Side-chain replacements in a nanobody designed against a DUF4377 domain-containing protein

The target was a DUF4377 domain-containing protein from Bacteroidota, possibly a single domain of it.

Target sequence: MRNFILILTAITLASVTCNREGESCHRKITIINHSTNSIVQALNIKNAAGKCFLTGSILLPEEIYEYTNRSCFEDILSAGETFEFYLIDPNHYNTPGIFYDCDSIEIKNTILKHYLLTLDELKSINFTVNYP

Starting nanobody (VHH) binder, numbered sequentially along the chain: EVQLVESGGGLVQTGGSLRLSCTASGSISIFYAMGWYRQVPGTQYELVAGIANNGRTIYEDSVKGRFTISRDNAKNTLYLQMNSLKPEDTGMYYCAGFRYRGPGISWGQGTQVTVSS

Here is the predicted structure of the unmutated complex.
Amino acid sequence: MRNFILILTAITLASVTCNREGESCHRKITIINHSTNSIVQALNIKNAAGKCFLTGSILLPEEIYEYTNRSCFEDILSAGETFEFYLIDPNHYNTPGIFYDCDSIEIKNTILKHYLLTLDELKSINFTVNYP
Amino acid sequence: EVQLVESGGGLVQTGGSLRLSCTASGSISIFYAMGWYRQVPGTQYELVAGIANNGRTIYEDSVKGRFTISRDNAKNTLYLQMNSLKPEDTGMYYCAGFRYRGPGISWGQGTQVTVSS
């Protein structure tokens, strides 16, 4: 069983086994910042020992960020796994692009929302996360 | 749109060194972070080393002190210097770039590293 929460399996091998983007194969999750404030989208990255790091970028009001994968999310989340990411307050994310320990007090106090989305939840929102 | 191509892998004996390169087809300034991942066949991908836009780095504990990640913005290239190689470092090594805007993550095709006893 692969750990899909922490590892993006976006190997660029040519795959002709998945349908084009659509009903049975989605390769994109869209994040839209509808708030009036800037936010930071962040993926958690774990090393082999499971230690978590966050790195991300700023999304301005009404800005869109797209998480893409070479494999269909239907395939990688099929056993009840979740797609995980964070939205973080940029005022406490001192340096964009830096790797932060996920367990640090600075990060814990800055998390606006932590998403753990199953395939069914993603389908129910049409693979589009609207913040707030 | 930006393609990443790894090179520099190969067969090397225990204690040896290799330098991996990851060359982008465009400016790497579009990435807020870049990293090297590896996969041992039949296992999950693991982050080996990462470098943020401000130059800060992270390393997996097993490679700290032996591996050094760096980037050359003028050449649009990410490097991994691997010293004191061990058989457990064997695997397929992938370059990844994490974009500020637009479609998520750019990945390379991988380069094989094999460390013999």

All structures and outcomes below were computed, and none was verified by experiment.

Mutant 1. The starting design, the initial running best, received N54T in CDR2 and P103H in CDR3. N54 had grazed target T95 and I98, and P103 had grazed target E66 and T68. The binder bearing both replacements was predicted to stick less well than the running best. No reliable pose emerged, and such marginal contacts offered little explanation for the loss.

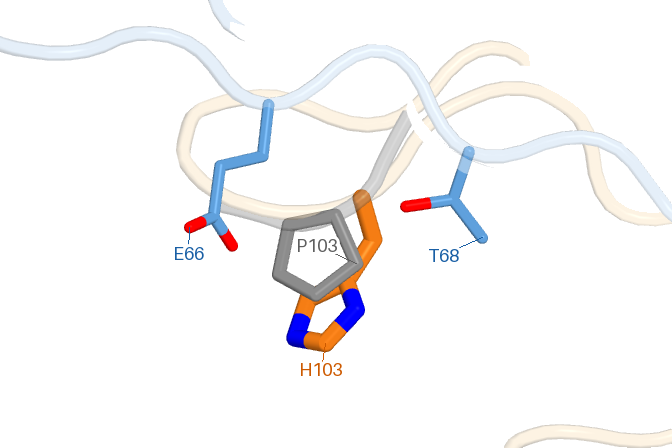
P103H near target E66 and T68, with the old side chain in gray, the new one in orange and target residues in blue. These views use one predicted model apiece and draw its polar contacts as dashes; the discussion ignores those that don't recur across predictions.

Mutant 2. A52V in CDR2 was paired with G104R in CDR3. A52 had rested on the target loop G97, I98 and F99, while G104 had formed a backbone-to-backbone hydrogen bond with target E66. Predicted affinity turned out lower. The complex could not be modelled with confidence. Both replacements enlarged small residues lying close to the target, so crowding was a plausible cause.

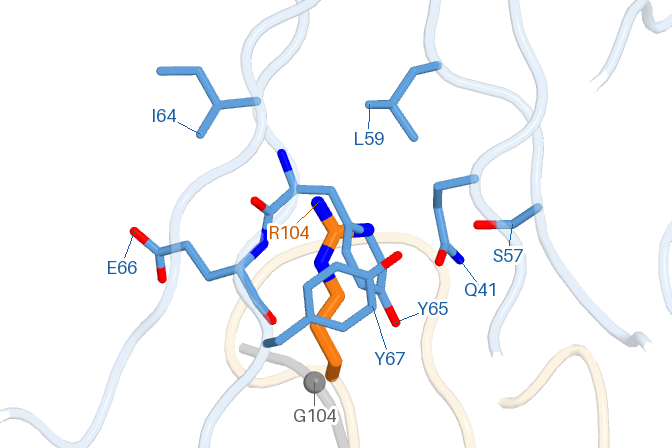
G104R laid onto the earlier design's pose, with target Q41, S57, L59 and I64 to Y67.

Mutant 3. N54D and I58S both fell in CDR2, where N54 had lightly touched target T95 and I98, and I58 had packed against target F53 and F99. The pair was expected to weaken binding, and the placement of the binder became uncertain. Serine may have been too small and polar for the phenylalanine rings, although the added charge at binder position 54 could also have contributed.

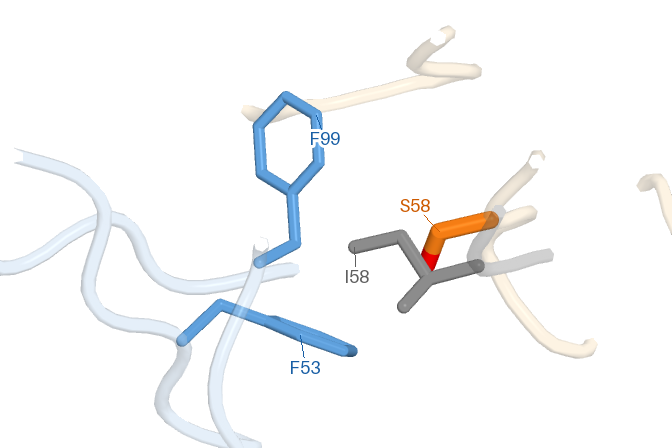
I58S beside target F53 and F99.

Mutant 4. P103Q and G104P altered adjacent CDR3 residues. P103 had skimmed target E66 and T68, and the backbone of G104 had bonded to that of target E66. This binder was predicted to adhere more weakly than the running best and gave no dependable pose. Proline lacks an amide hydrogen and restricts the backbone, so shifting it along the loop may have disrupted pairing with the target strand.

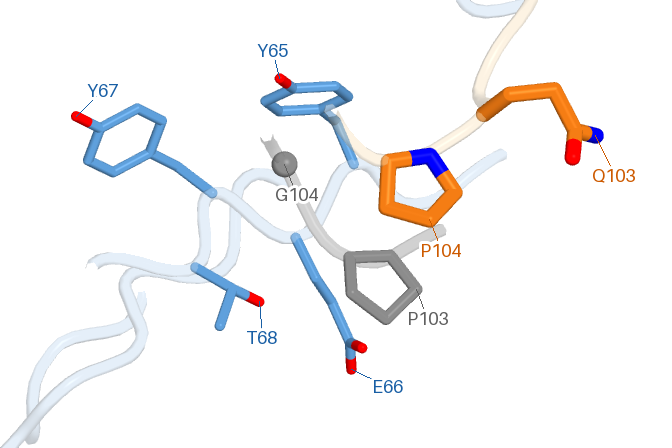
P103Q and G104P with target Y65, E66, Y67 and T68.

Mutant 5. Y32N in CDR1 accompanied R56L in CDR2. Y32 had hydrogen-bonded to target Q41 and packed on target T55, G56, S57 and G97, whereas R56 had only brushed target I98 and F99. Computed affinity was about unchanged, and the running best was kept. In a shifted pose, N32 lay against target P96 and L56 against target F99. Binder A33 moved from target F99 to F53, and binder F98 left target L43 and I45, while framework Q44 and Y94 reached target I76 and R70, respectively. The gains and losses apparently balanced.

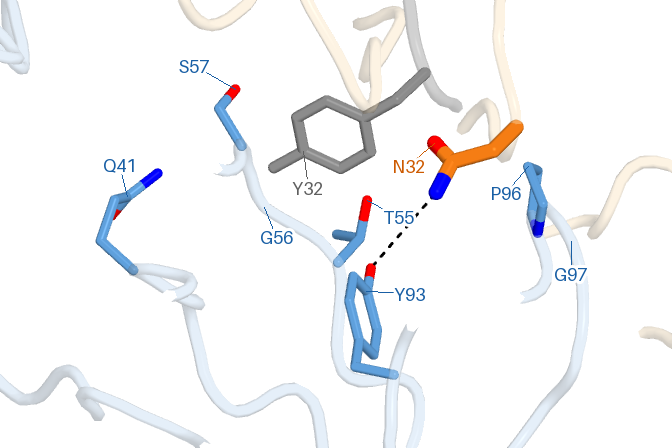
Y32N with target Q41, T55, G56, S57, Y93, P96 and G97.

Mutant 6. Y32F was combined with G104P. Y32 had covered target T55 to S57 and G97 and bonded to target Q41, and G104 had paired with the backbone of target E66. The replacements were expected to impair binding. No trustworthy pose was obtained. Phenylalanine lacked the tyrosine hydroxyl, but the proline, shared with mutant 4, could alone have accounted for the result.

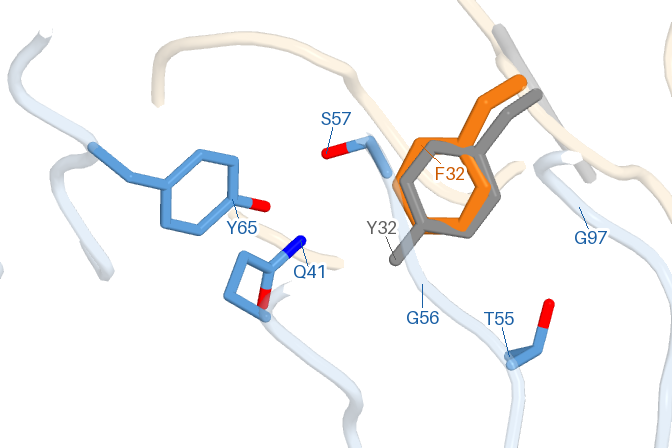
Y32F with target Q41, T55, G56, S57, Y65 and G97.

Mutant 7. A52S in CDR2 was joined by R99I in CDR3. A52 had packed on target G97 to F99, and the backbone of R99 had hydrogen-bonded to target Y65. The resulting binder was predicted to hold the target less firmly than the running best. Its position was unresolved. Isoleucine could in principle have kept a backbone bond, but its branched, nonpolar side chain may have altered the loop; the effect of the serine could not be separated.

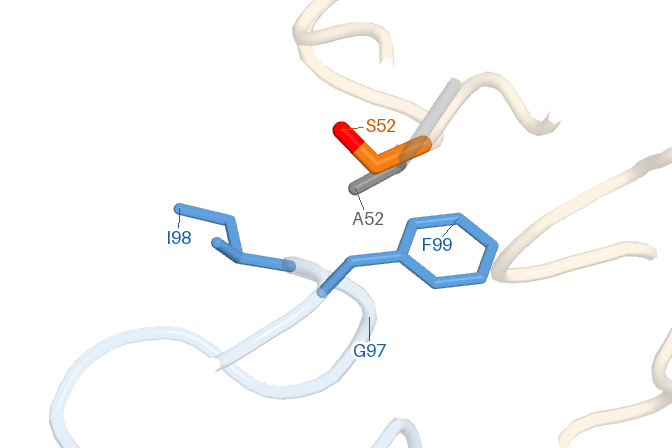
A52S beside target G97, I98 and F99.

Mutant 8. I58Y in CDR2 and F98I in CDR3 changed two hydrophobic residues. I58 had contacted target F53 and F99, and binder F98 had contacted L43 and I45 on a target strand. Modelled affinity fell, and no convincing complex formed. Tyrosine may have been too bulky for its site, or isoleucine a poor match for the space left by the ring.

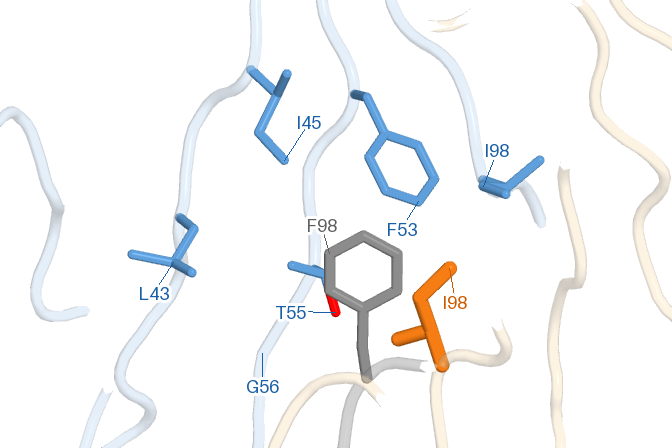
F98I with target L43, I45, F53, T55, G56 and I98.

Mutant 9. G50S in CDR2 and G104L in CDR3 each replaced a glycine. G50 had been just within reach of target F99, and G104 had bonded to the backbone of target E66. The combination was expected to reduce binding. The pose was again indeterminate. Glycine permits close approach and unusual backbone angles, and either site may have relied on those properties.

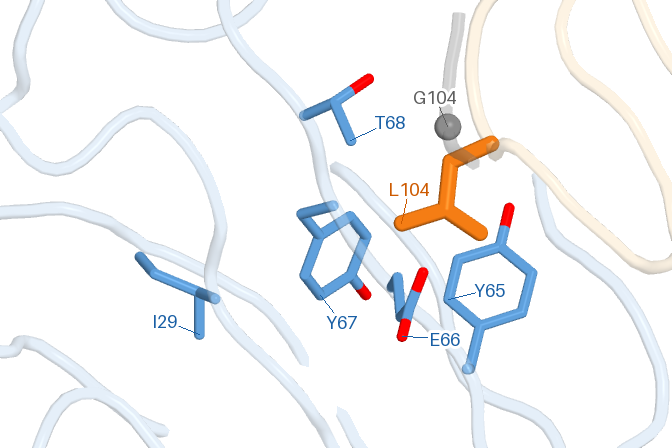
G104L with target I29 and Y65 to T68.

Mutant 10. G50S and I58A were made together in CDR2, where G50 had grazed target F99 and I58 had packed on target F53 and F99. The binder bearing them was predicted to stick more poorly than the running best and could not be placed reliably. As in mutant 3, a short side chain at binder position 58 probably left the aromatic patch uncovered, although G50S remained an alternative explanation.

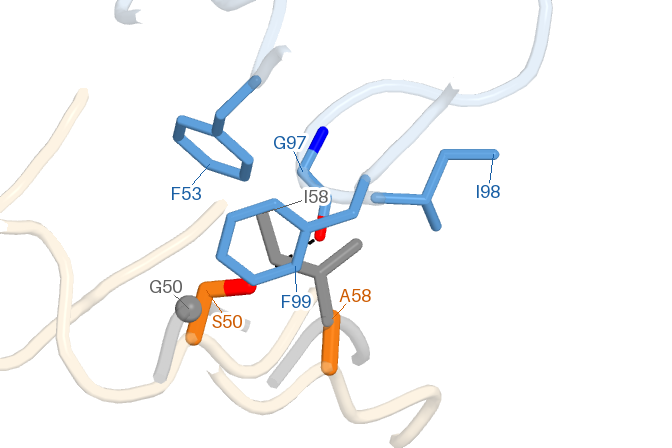
G50S and I58A with target F53, G97, I98 and F99.

Mutant 11. Y32K in CDR1 was paired with G50R in CDR2. Y32 had engaged target Q41, T55 to S57 and G97, and G50 had lain at the edge of target F99. Predicted affinity came out lower, with no well-defined pose. Both replacements brought long, positive side chains to an uncharged surface, and arginine may have found little room where glycine had been.

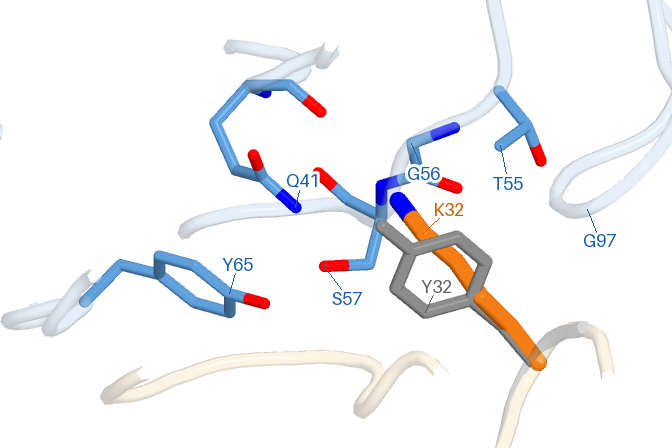
Y32K laid onto the earlier design's pose, with target Q41, T55, G56, S57, Y65 and G97.

Mutant 12. I58V in CDR2 was combined with F98H in CDR3. I58 had sat on target F53 and F99, and binder F98 on target L43 and I45. The pair was expected to improve binding greatly, and this mutant became the running best. V58 retained both phenylalanines, while H98 packed on target T55. The pose shifted and added framework contacts: binder Y37 met target I45, Q39 hydrogen-bonded to target S71, and Q44 met target I76. Slightly smaller side chains may have let the framework settle against the target, though neither replacement was tested alone.

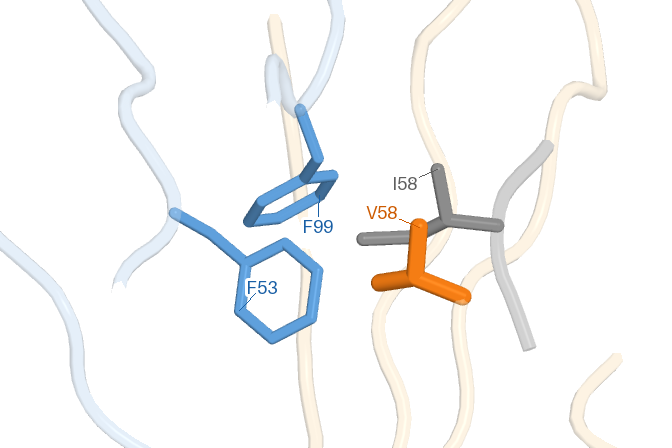
I58V beside target F53 and F99.

Mutant 13. Y32L in CDR1 and I105T in CDR3 were added to mutant 12. Y32 had bonded to target Q41 and packed on target T55 to S57 and G97, and the backbone of I105 had bonded to target T68. This binder was predicted to attach less tightly than the running best. L32 kept only target G97, and T105 hydrogen-bonded to target Y65. Binder Y100 and R101 gained contact with target I58, but binder R99 and G104 lost their backbone bonds to target Y65, and binder R56 left target I98. The CDR3 rearrangement seemingly cost more than it returned.

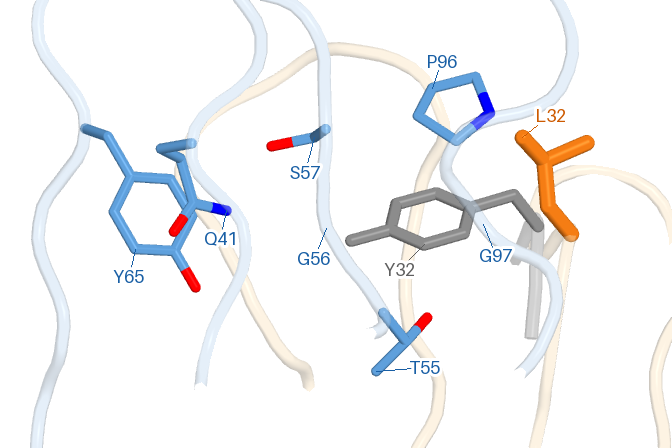
Y32L with target Q41, T55, G56, S57, Y65, P96 and G97.

Mutant 14. R99L and G102K both lay in CDR3. R99 had made a backbone hydrogen bond to target Y65, and G102 had only skirted target E66. Computed affinity dropped sharply, and no credible pose remained. As in mutant 7, a nonpolar residue had displaced binder R99, suggesting that arginine helped support the loop, although losing the flexible glycine may also have mattered.

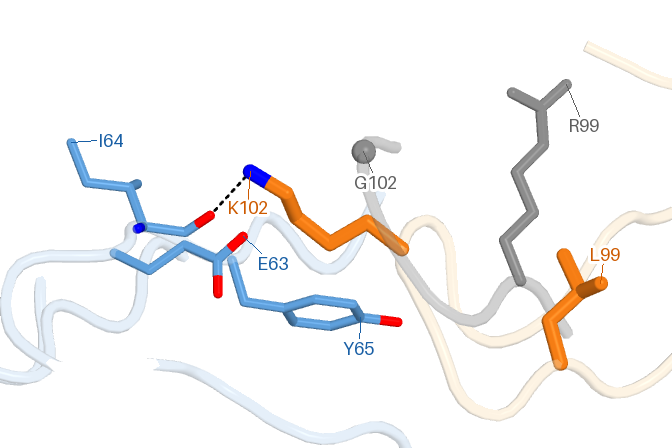
R99L and G102K with target E63, I64 and Y65.

Mutant 15. R56K in CDR2 accompanied G104L in CDR3. In the running best, R56 had packed on target I98 and bonded to the backbone of target F99, while the G104 backbone had bonded to target Y65 and E66. The replacements were expected to weaken binding. K56 merely grazed target I98 and F99. L104 packed on target Q41, L43, S57 and Y65 and kept the bond to Y65, but not that to E66. Binder Y32, R99 and I105 lost their bonds to target Q41, Y65 and T68, respectively. The leucine's packing, along with new backbone pairing between binder Y100 and target I58, apparently did not offset these losses.

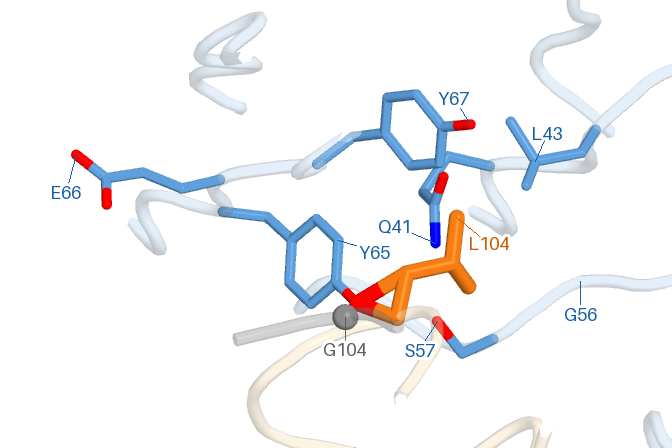
G104L with target Q41, L43, G56, S57, Y65, E66 and Y67.

Mutant 16. I51Y and A52S changed neighboring CDR2 residues. I51 had lightly touched target F99, and A52 had packed on target I98. The binder bearing both was predicted to stick better than the running best and took its place. Y51 remained peripheral, whereas S52 kept target I98 and added a hydrogen bond to the backbone of target F99. A small hydroxyl plausibly suited this loop, although Y51 may have contributed. The loss with A52S in mutant 7 could therefore have reflected R99I or the earlier pose.

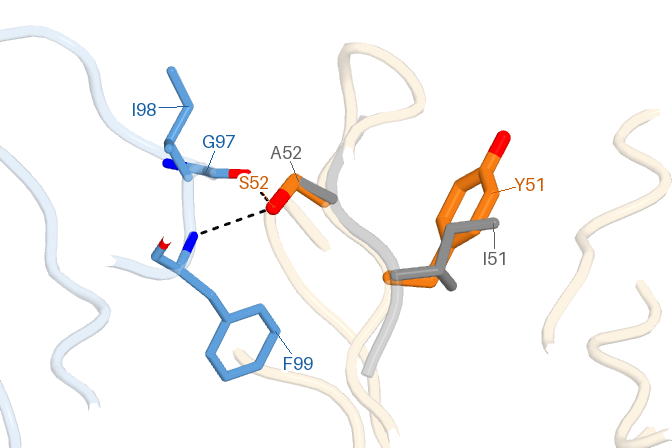
I51Y and A52S with target G97, I98 and F99.

Mutant 17. Y32W in CDR1 and Y100S in CDR3 were introduced into mutant 16. Y32 had bonded to target Q41 and Y65 and covered target T55 to S57 and G97, while Y100 had brushed target S57 and Y65. Predicted affinity turned out much lower. W32 packed on target P96 and G97, and S100 paired with the backbone of target I58. Binder R101 reached target I58 and L60, but binder R99 and G104 lost their bonds to target Y65, and framework Y45 lost its bond to target R70. The larger ring at one site, or the missing ring at the other, may have unsettled CDR3.

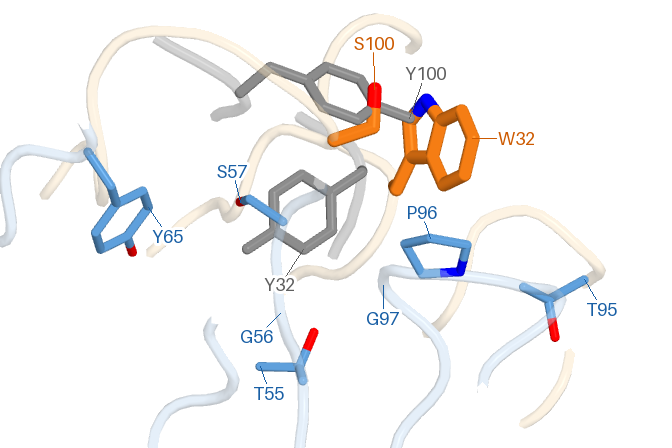
Y32W and Y100S with target T55, G56, S57, Y65, T95, P96 and G97.

Mutant 18. Y32D in CDR1 was paired with P103R in CDR3. Y32 had bonded to target Q41 and Y65 and packed on target T55 to S57 and G97, and P103 had grazed target E66. The pair was expected to improve binding, and this mutant became the running best. D32 scarcely reached target G97, but R103 paired with the backbone of target E66. Binder A33 gained target G97, Y100 gained target V40, and the R99 backbone switched from target Y65 to S57, while framework Y45 left target R70. The smaller aspartate may have made room for CDR3. Removing proline also freed an amide hydrogen, though that had not sufficed in mutants 1 and 4.

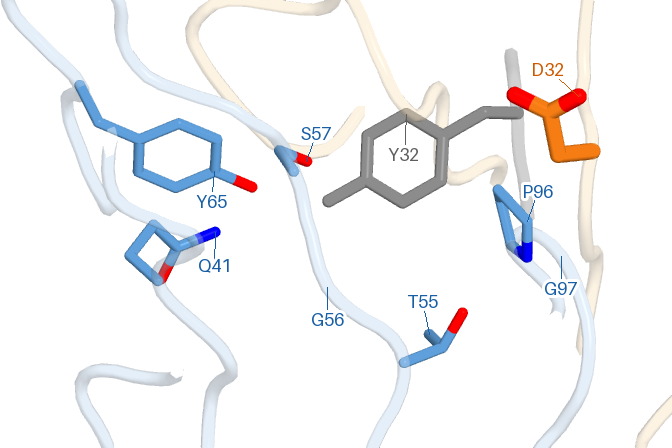
Y32D with target Q41, T55, G56, S57, Y65, P96 and G97.

Mutant 18 was the best design overall, carrying Y32D, I51Y, A52S, I58V, F98H and P103R. Its interface was modelled with confidence, and its predicted binding was far stronger than that of the starting design.

Final sequence: EVQLVESGGGLVQTGGSLRLSCTASGSISIFDAMGWYRQVPGTQYELVAGYSNNGRTVYEDSVKGRFTISRDNAKNTLYLQMNSLKPEDTGMYYCAGHRYRGRGISWGQGTQVTVSS

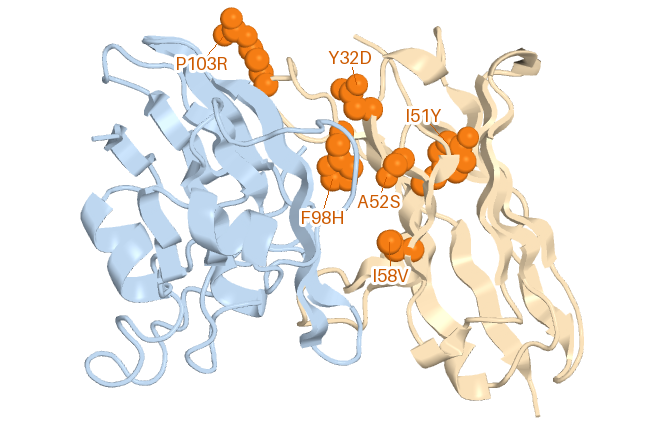
The final complex, with the target in pale blue, the binder in pale orange and side chains differing from the start as orange spheres.

The predictions favored a binder that covered the target's hydrophobic I45, F53 and F99 with compact or medium-sized nonpolar residues, here A33, L47 and V58, assisted by framework Y37. They favored a small hydrogen-bonding residue at binder position 52 against the target G97 to F99 loop, and histidine at binder position 98 against target T55. In CDR3, they favored backbone bonds from R99, Y100 and R103 to target S57, I58 and E66, respectively, with the Y100 ring among target V40, Y93 and P96. Framework Q39, Q44 and Y94 extended the interface to target S71, I76 and R70. Binder position 32 needed no aromatic ring, since aspartate or asparagine was accommodated.

The predictions disfavored replacing binder G50, N54 or G104, placing nonpolar residues at binder position 99, and using serine, alanine or tyrosine at binder position 58. Mutants with phenylalanine, leucine, tryptophan or lysine at binder position 32 also fared worse. Because every mutant carried two replacements, each of these preferences remained an inference.